Student: The target is a CheY subfamily protein from Methylococcaceae: MGTNNPKSASSNPGNTQMLGFRALIVDDYPPFQEMLASSLGTLTHIKEIDFADSGENAIEKAEATHYDLIFLDVMMPPGIDGYETCTRLRDNPAYKKTPIIMVSGNDSPFDEVKGVISGCTTYITKPIQIEPFLQLSNRVLNWLNSTKT

The starting minibinder is: EEFDVFDEFYDLRKAARNPNAKEIIELFKEFLKKAKENINDDDDDVKFILYLLLSPYAPGFDDGDQEEIEKYADKYLKILEKAVEKEEEENQ

Here is the predicted structure of the unmutated complex.
Amino acid sequence: MGTNNPKSASSNPGNTQMLGFRALIVDDYPPFQEMLASSLGTLTHIKEIDFADSGENAIEKAEATHYDLIFLDVMMPPGIDGYETCTRLRDNPAYKKTPIIMVSGNDSPFDEVKGVISGCTTYITKPIQIEPFLQLSNRVLNWLNSTKT
Amino acid sequence: EEFDVFDEFYDLRKAARNPNAKEIIELFKEFLKKAKENINDDDDDVKFILYLLLSPYAPGFDDGDQEEIEKYADKYLKILEKAVEKEEEENQ
């Protein structure tokens, strides 16, 4: 039996006992950010939730901190849109497999194809129903847990 | 070689750089066919990607049920084919 000496604190905060996932919510409308964060905060595997209010801000944060899951709004004027943001994230090898879930006010199969071409994994239409959103998020977290162990 | 759904997803994205809606739909058909053929209980990656792609059009479907995956993949493709028809009408 080893000592209670959690010294990997430099690479893992001292509160990490199992896989803890960090999410990024990218949306330029703070009430929507807060609603998503509150819903995600009920999930046991989410340890940290960060926010970005533009695509440029999202890329900057993604380079500074590794995120396991990204929710990404499509329309964020005046900056780059969600499609361009996703493309740039996918050009970073650290984000090759990261689930990127685009969130949009438009519901069109062609817009979904455009999202996939940009590198997103799935596409959700606003307004978001909380129960289906949590089901999706749990499915993502289960996959992350199965691949990150 | 071994099937990797993330490599196939990358190839789909790369091939779609030539924006032709009909070609893109055919690429999706090929991707879905390969993914369905490679569903594996030892590897959650394929079911996960299928869940994410199909769930917008299949509320509450069970990605552990291969018959539901087949049903909703077919539905997804029909929706995309109709989207191509709508885009072709815009050329008139």

Every gain, loss or tie we discuss is a computational estimate, as is every structure.

How does binding shift, if at all, with F9W in the binder?

Tutor: It is predicted to stay about the same. Either ring on helix 1 rests against target V116, so the larger one seems to add little. We keep the starting design.

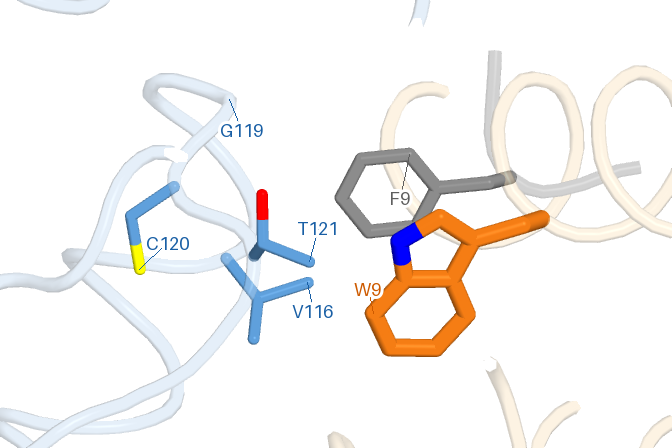
F9W near target V116, G119, C120 and T121, with the old side chain gray, the new one orange and the target's residues blue. These views use one predicted model apiece and draw its polar contacts as dashes; only those that persist from model to model count as bonds in the text.

Student: Can I order P19A+I24K+L52M+P56F without worrying about losing binding?

Tutor: Yes, predicted binding improves, and this becomes the working design. On helix 3, M52 keeps the leucine's contacts with target T121 and T122, including a backbone hydrogen bond, and also reaches I101, L136 and V140. F56 lies against target D107, E112, Y123 and T125, an area the proline only skimmed. K24 meets target I117, while A19 makes no lasting contact. Fuller packing by helix 3 plausibly helps, though no substitution is isolated.

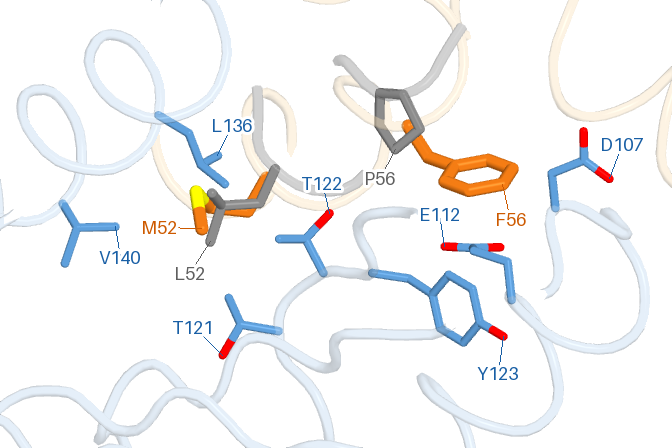
L52M and P56F among target D107, E112, T122, Y123, L136 and V140.

Student: Is F6L+F9H+D45E+F48V a stronger binder than the working design, or a weaker one?

Tutor: Much weaker in the prediction, with no reliable bound arrangement. Binder F6 and F48 both pack against target W143, and D45 hydrogen-bonds to it. Shrinking both rings may leave that tryptophan poorly covered.

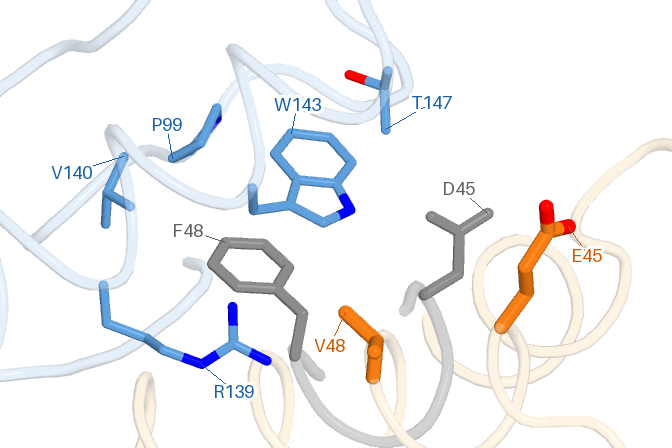
F48V and D45E overlaid on the working design's pose, near target P99, R139, V140 and W143.

Student: What happens to binding with F6D+F56I+I79M?

Tutor: Predicted binding falls sharply, and the binder's placement becomes uncertain. Aspartate puts a charge where F6 met target K97 and W143, isoleucine lacks the broad face of F56, and I79's fit against target P109 may change too.

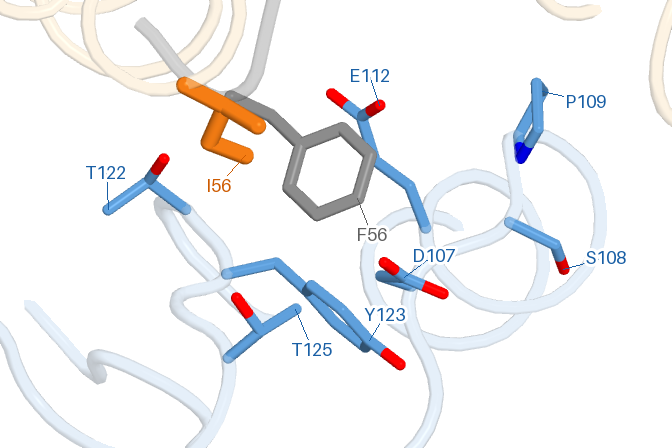
F56I near target D107, P109, E112 and Y123.

Student: Is K47Y+F48R+A83L safe to order?

Tutor: No, a large drop is expected, with no dependable pose. Binder K47 and A83 only graze the target, but F48 nestles among target P99, R139, V140 and W143. Arginine would bring positive charge into that largely nonpolar patch, beside R139.

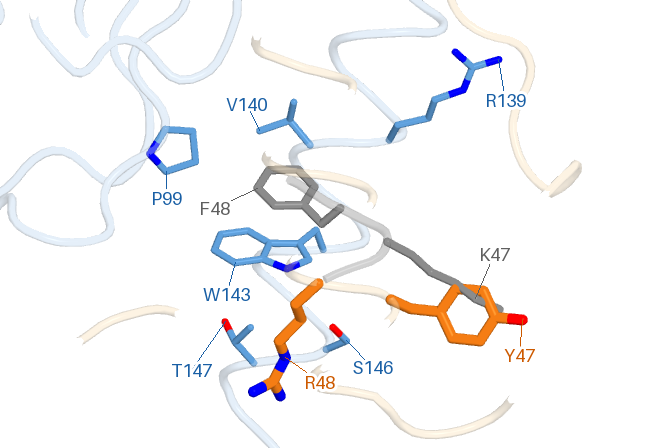
F48R and K47Y near target P99, R139, V140 and W143.

Student: Stronger or weaker with F9Y+R17A+F56I+P59E?

Tutor: Far weaker, as modelled, and no convincing complex forms. Binder R17 and P59 have only marginal contacts, and F9Y keeps a ring for target V116. Losing the F56 ring again is a reasonable suspect, but remains unproven.

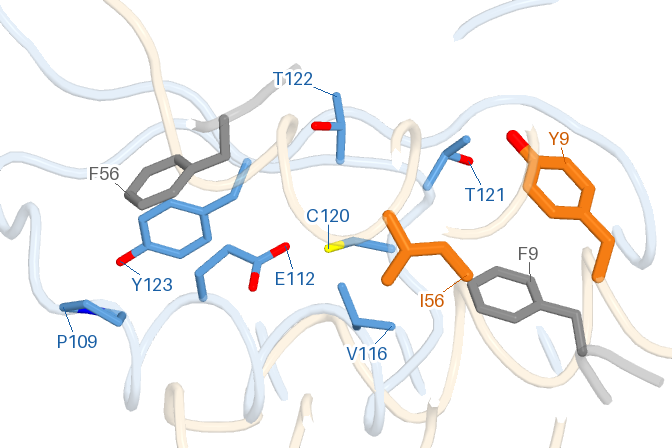
F56I and F9Y overlaid on the working design's pose, near target E112, V116 and Y123.

Student: Which way does F6Y+F9W+Y51Q+L80V move binding?

Tutor: Downward, in the prediction. W9 gains a hydrogen bond to the backbone of target V116 and packs more widely. However, Y6 loses target W143, Q51 gives up the tyrosine's packing on L136 and R139, and V80 hardly reaches V113. Since F9W alone is neutral, those losses are the likelier cause.

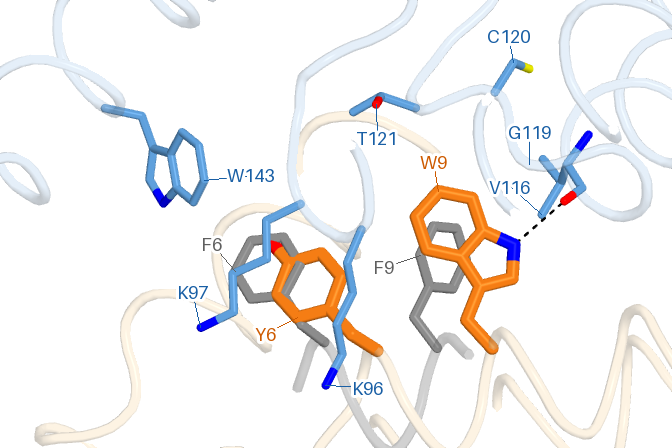
F9W and F6Y near target K96, K97, V116 and W143.

Student: Could I order A21K without losing binding?

Tutor: Yes, computed binding improves, so we carry it forward. This helix 2 position touches target F110 before and after. Lysine's long hydrocarbon stem may cover that ring better than alanine does, though the contacts don't settle the reason.

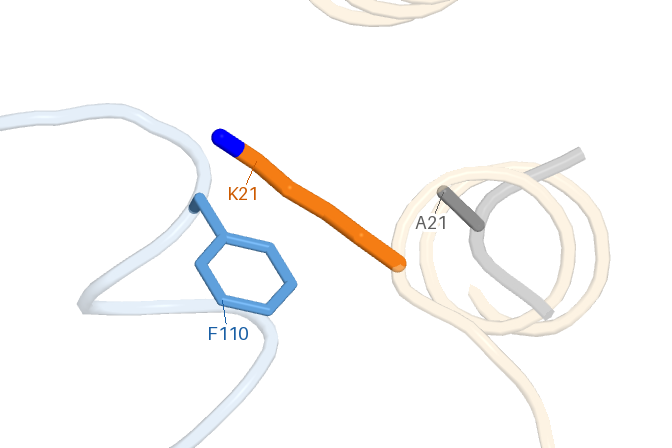
A21K beside target F110.

Student: Which better describes D44F+I49Q+Y51R+M52H, stronger or weaker?

Tutor: Much weaker by prediction, without a trustworthy pose. Binder D44 loses the charge that paired with target R139, and R51 would place a like charge beside it. Histidine is also more polar than M52, probably a poor match for target I101, L136 and V140.

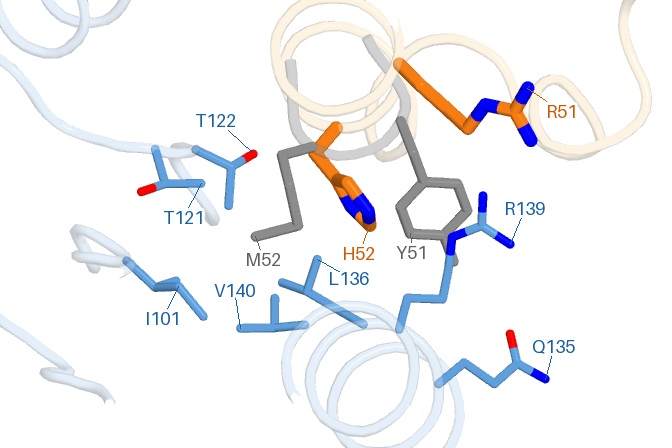
M52H and Y51R near target I101, L136, R139 and V140.

Student: Does binding shift with F6L+F28R+Y51R+M52Y?

Tutor: It drops steeply in the model, leaving the binding mode unresolved. Arginine replaces F28 against target V113 and V116, a nonpolar surface, and rigid tyrosine may not fit where M52 does. F6L and Y51R also recur, so the blame can't be divided.

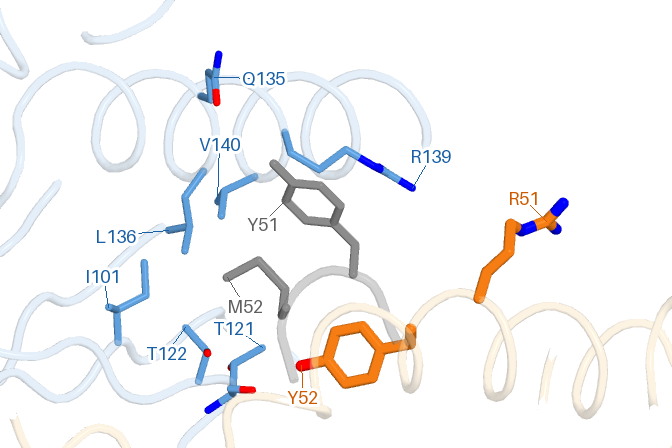
M52Y and Y51R overlaid on the working design's pose, near target I101, L136, R139 and V140.

Student: Can I order D63E without worry?

Tutor: No, binding is expected to drop. This binder loop residue keeps its salt bridge to target R139 and adds packing there, while binder F56 loses touch with target S108. The contacts don't clearly explain the decline, but preserving charge appears insufficient.

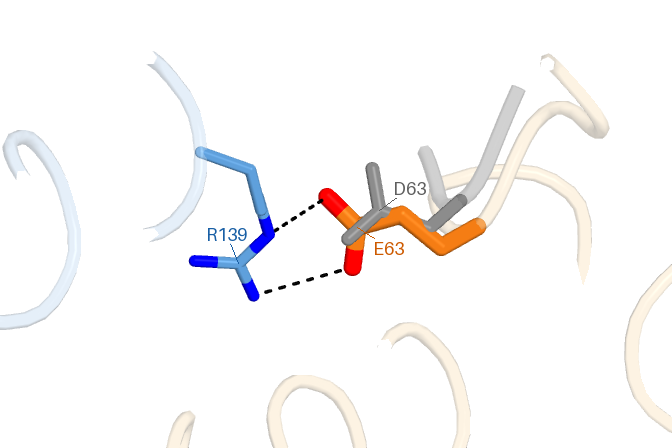
D63E beside target R139.

Student: Would F28E+F48K+Y57F+I79F bind more strongly or more weakly?

Tutor: Far more weakly, the prediction says, and its position on the target is unclear. Binder F28 covers target V113 and V116, and F48 covers V140 and W143. Burying charges at either patch would probably cost favorable interactions with water.

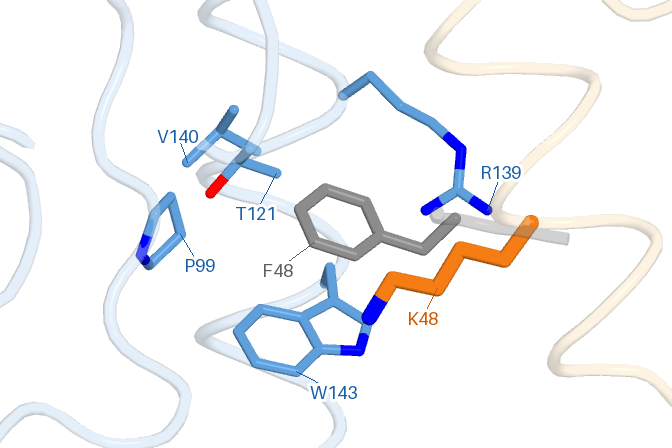
F48K overlaid on the working design's pose, near target R139, V140 and W143.

Student: How does binding respond to F6Y+I25V+F48R+S55N?

Tutor: It is predicted to fall a long way, with no credible pose. F48R again puts charge beside target R139 and W143, F6Y alters another partner of W143, and V25 offers target F110 less surface than isoleucine does.

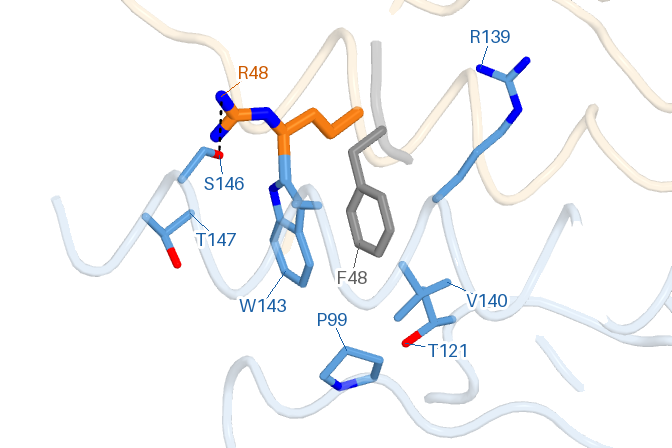
F48R near target P99, R139, V140 and W143.

Student: Would ordering A16G+I25L+I39L cost me binding?

Tutor: No, predicted binding improves, making this the working design. L25 retains the contact with target F110. G16 largely lets go of target I117, which binder L12 now meets, and loop residue L39 has no consistent target contact. Binder D44 even loses its salt bridge to target R139. Subtle repacking may help, but the contacts leave the gain unexplained.

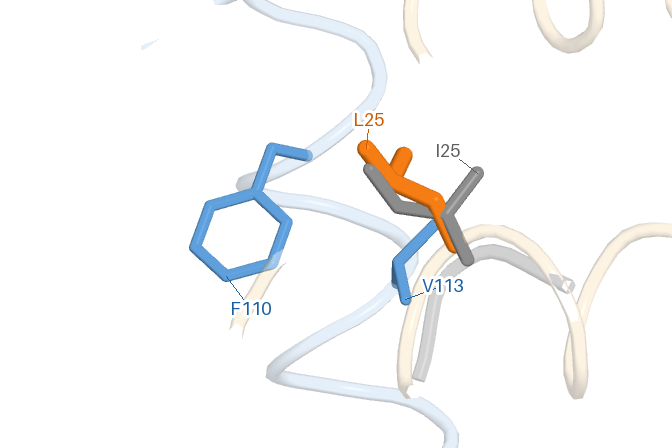
I25L beside target F110 and V113.

Student: Is F61V stronger or weaker?

Tutor: Neither; it is modelled as about equivalent, so we don't keep it. The loop phenylalanine only brushes target Q135, while the valine variant makes a backbone hydrogen bond there. The ring seems dispensable.

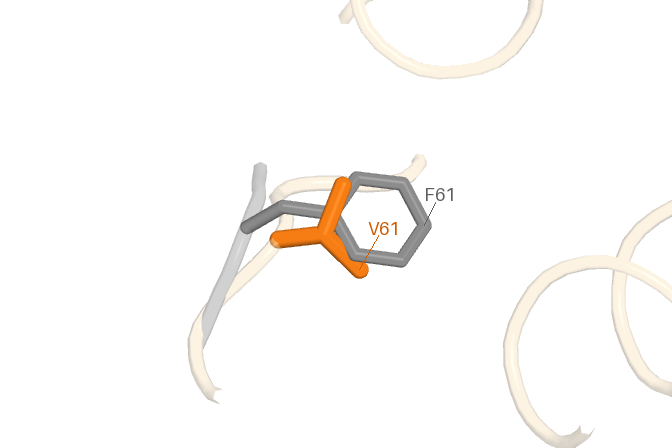
F61V, with no target residue close enough to be drawn.

Student: Where does F9R+K24L+F48M+D63N take binding?

Tutor: Down, by prediction. R9 leaves target V116 and, despite a hydrogen bond to K96's backbone, sits near the like charge of R90. M48 holds target W143 but loses T121, R139 and V140. N63 trades the salt bridge with target R139 for a backbone hydrogen bond. Any of these could hurt, while L24 keeps the lysine's contacts.

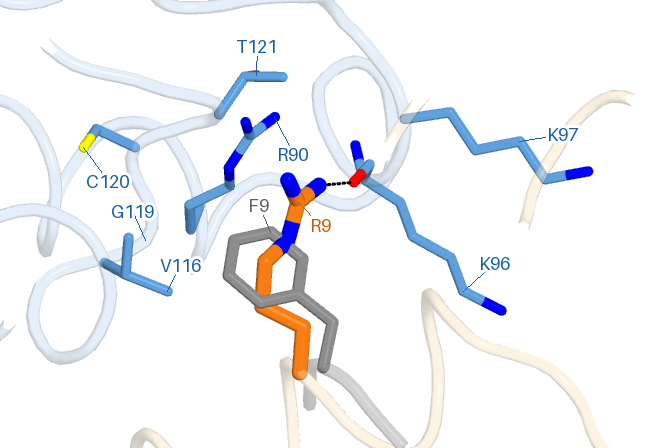
F9R near target R90, K96 and V116.

Student: Can I order D7S+D45S+Y51F and expect to keep binding?

Tutor: No, the predicted loss is large. S7 loses the salt bridge to target K96, S45 loses the hydrogen bond to W143, and F51 keeps R139 but slips off L136. Together, these results suggest that polar groups around the nonpolar core matter too.

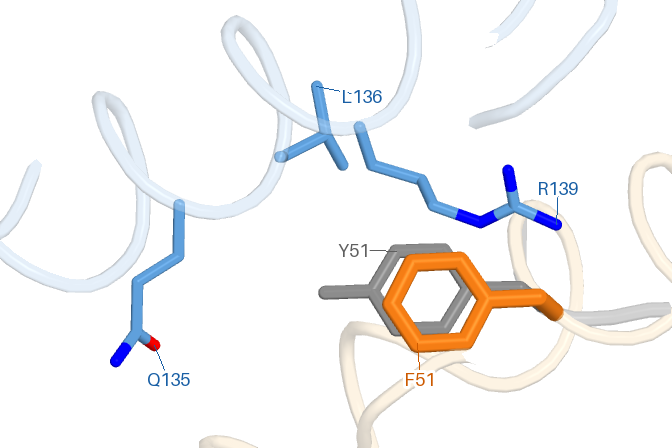
Y51F near target Q135, L136 and R139.

Student: Which design comes out best overall?

Tutor: The one carrying A16G+P19A+A21K+I24K+I25L+I39L+L52M+P56F. It is predicted to bind far better than the start, with a confidently modelled interface.

Its sequence is: EEFDVFDEFYDLRKAGRNANKKEKLELFKEFLKKAKENLNDDDDDVKFILYMLLSFYAPGFDDGDQEEIEKYADKYLKILEKAVEKEEEENQ

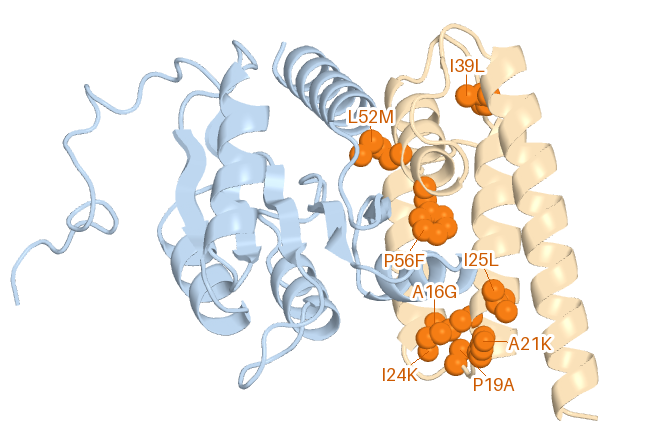
The final complex, with the target pale blue, the binder pale orange and side chains that differ from the start as orange spheres.

Student: What does this target want from a binder?

Tutor: The predictions favor broad nonpolar packing from helix 3: F48 against target V140 and W143, Y51 against L136 and R139, flexible M52 reaching I101, L136 and V140, and an aromatic F56 beside E112 and Y123.

On helix 1, they favor F6 against target W143, and phenylalanine or tryptophan at position 9 against V116. On helix 2, they favor F28 over target V113 and V116, with K21 and L25 against F110. Around this core, they favor binder aspartates: D7 for target K96, D45 for W143 and D63 for R139.

They argue against shrinking the core rings, putting charges on nonpolar patches, placing positive residues near target R90 or R139, and stripping away the aspartates. Even lengthening D63 is predicted to cost binding. Most of these preferences come from grouped substitutions, so the overall pattern is better supported than any one position's role.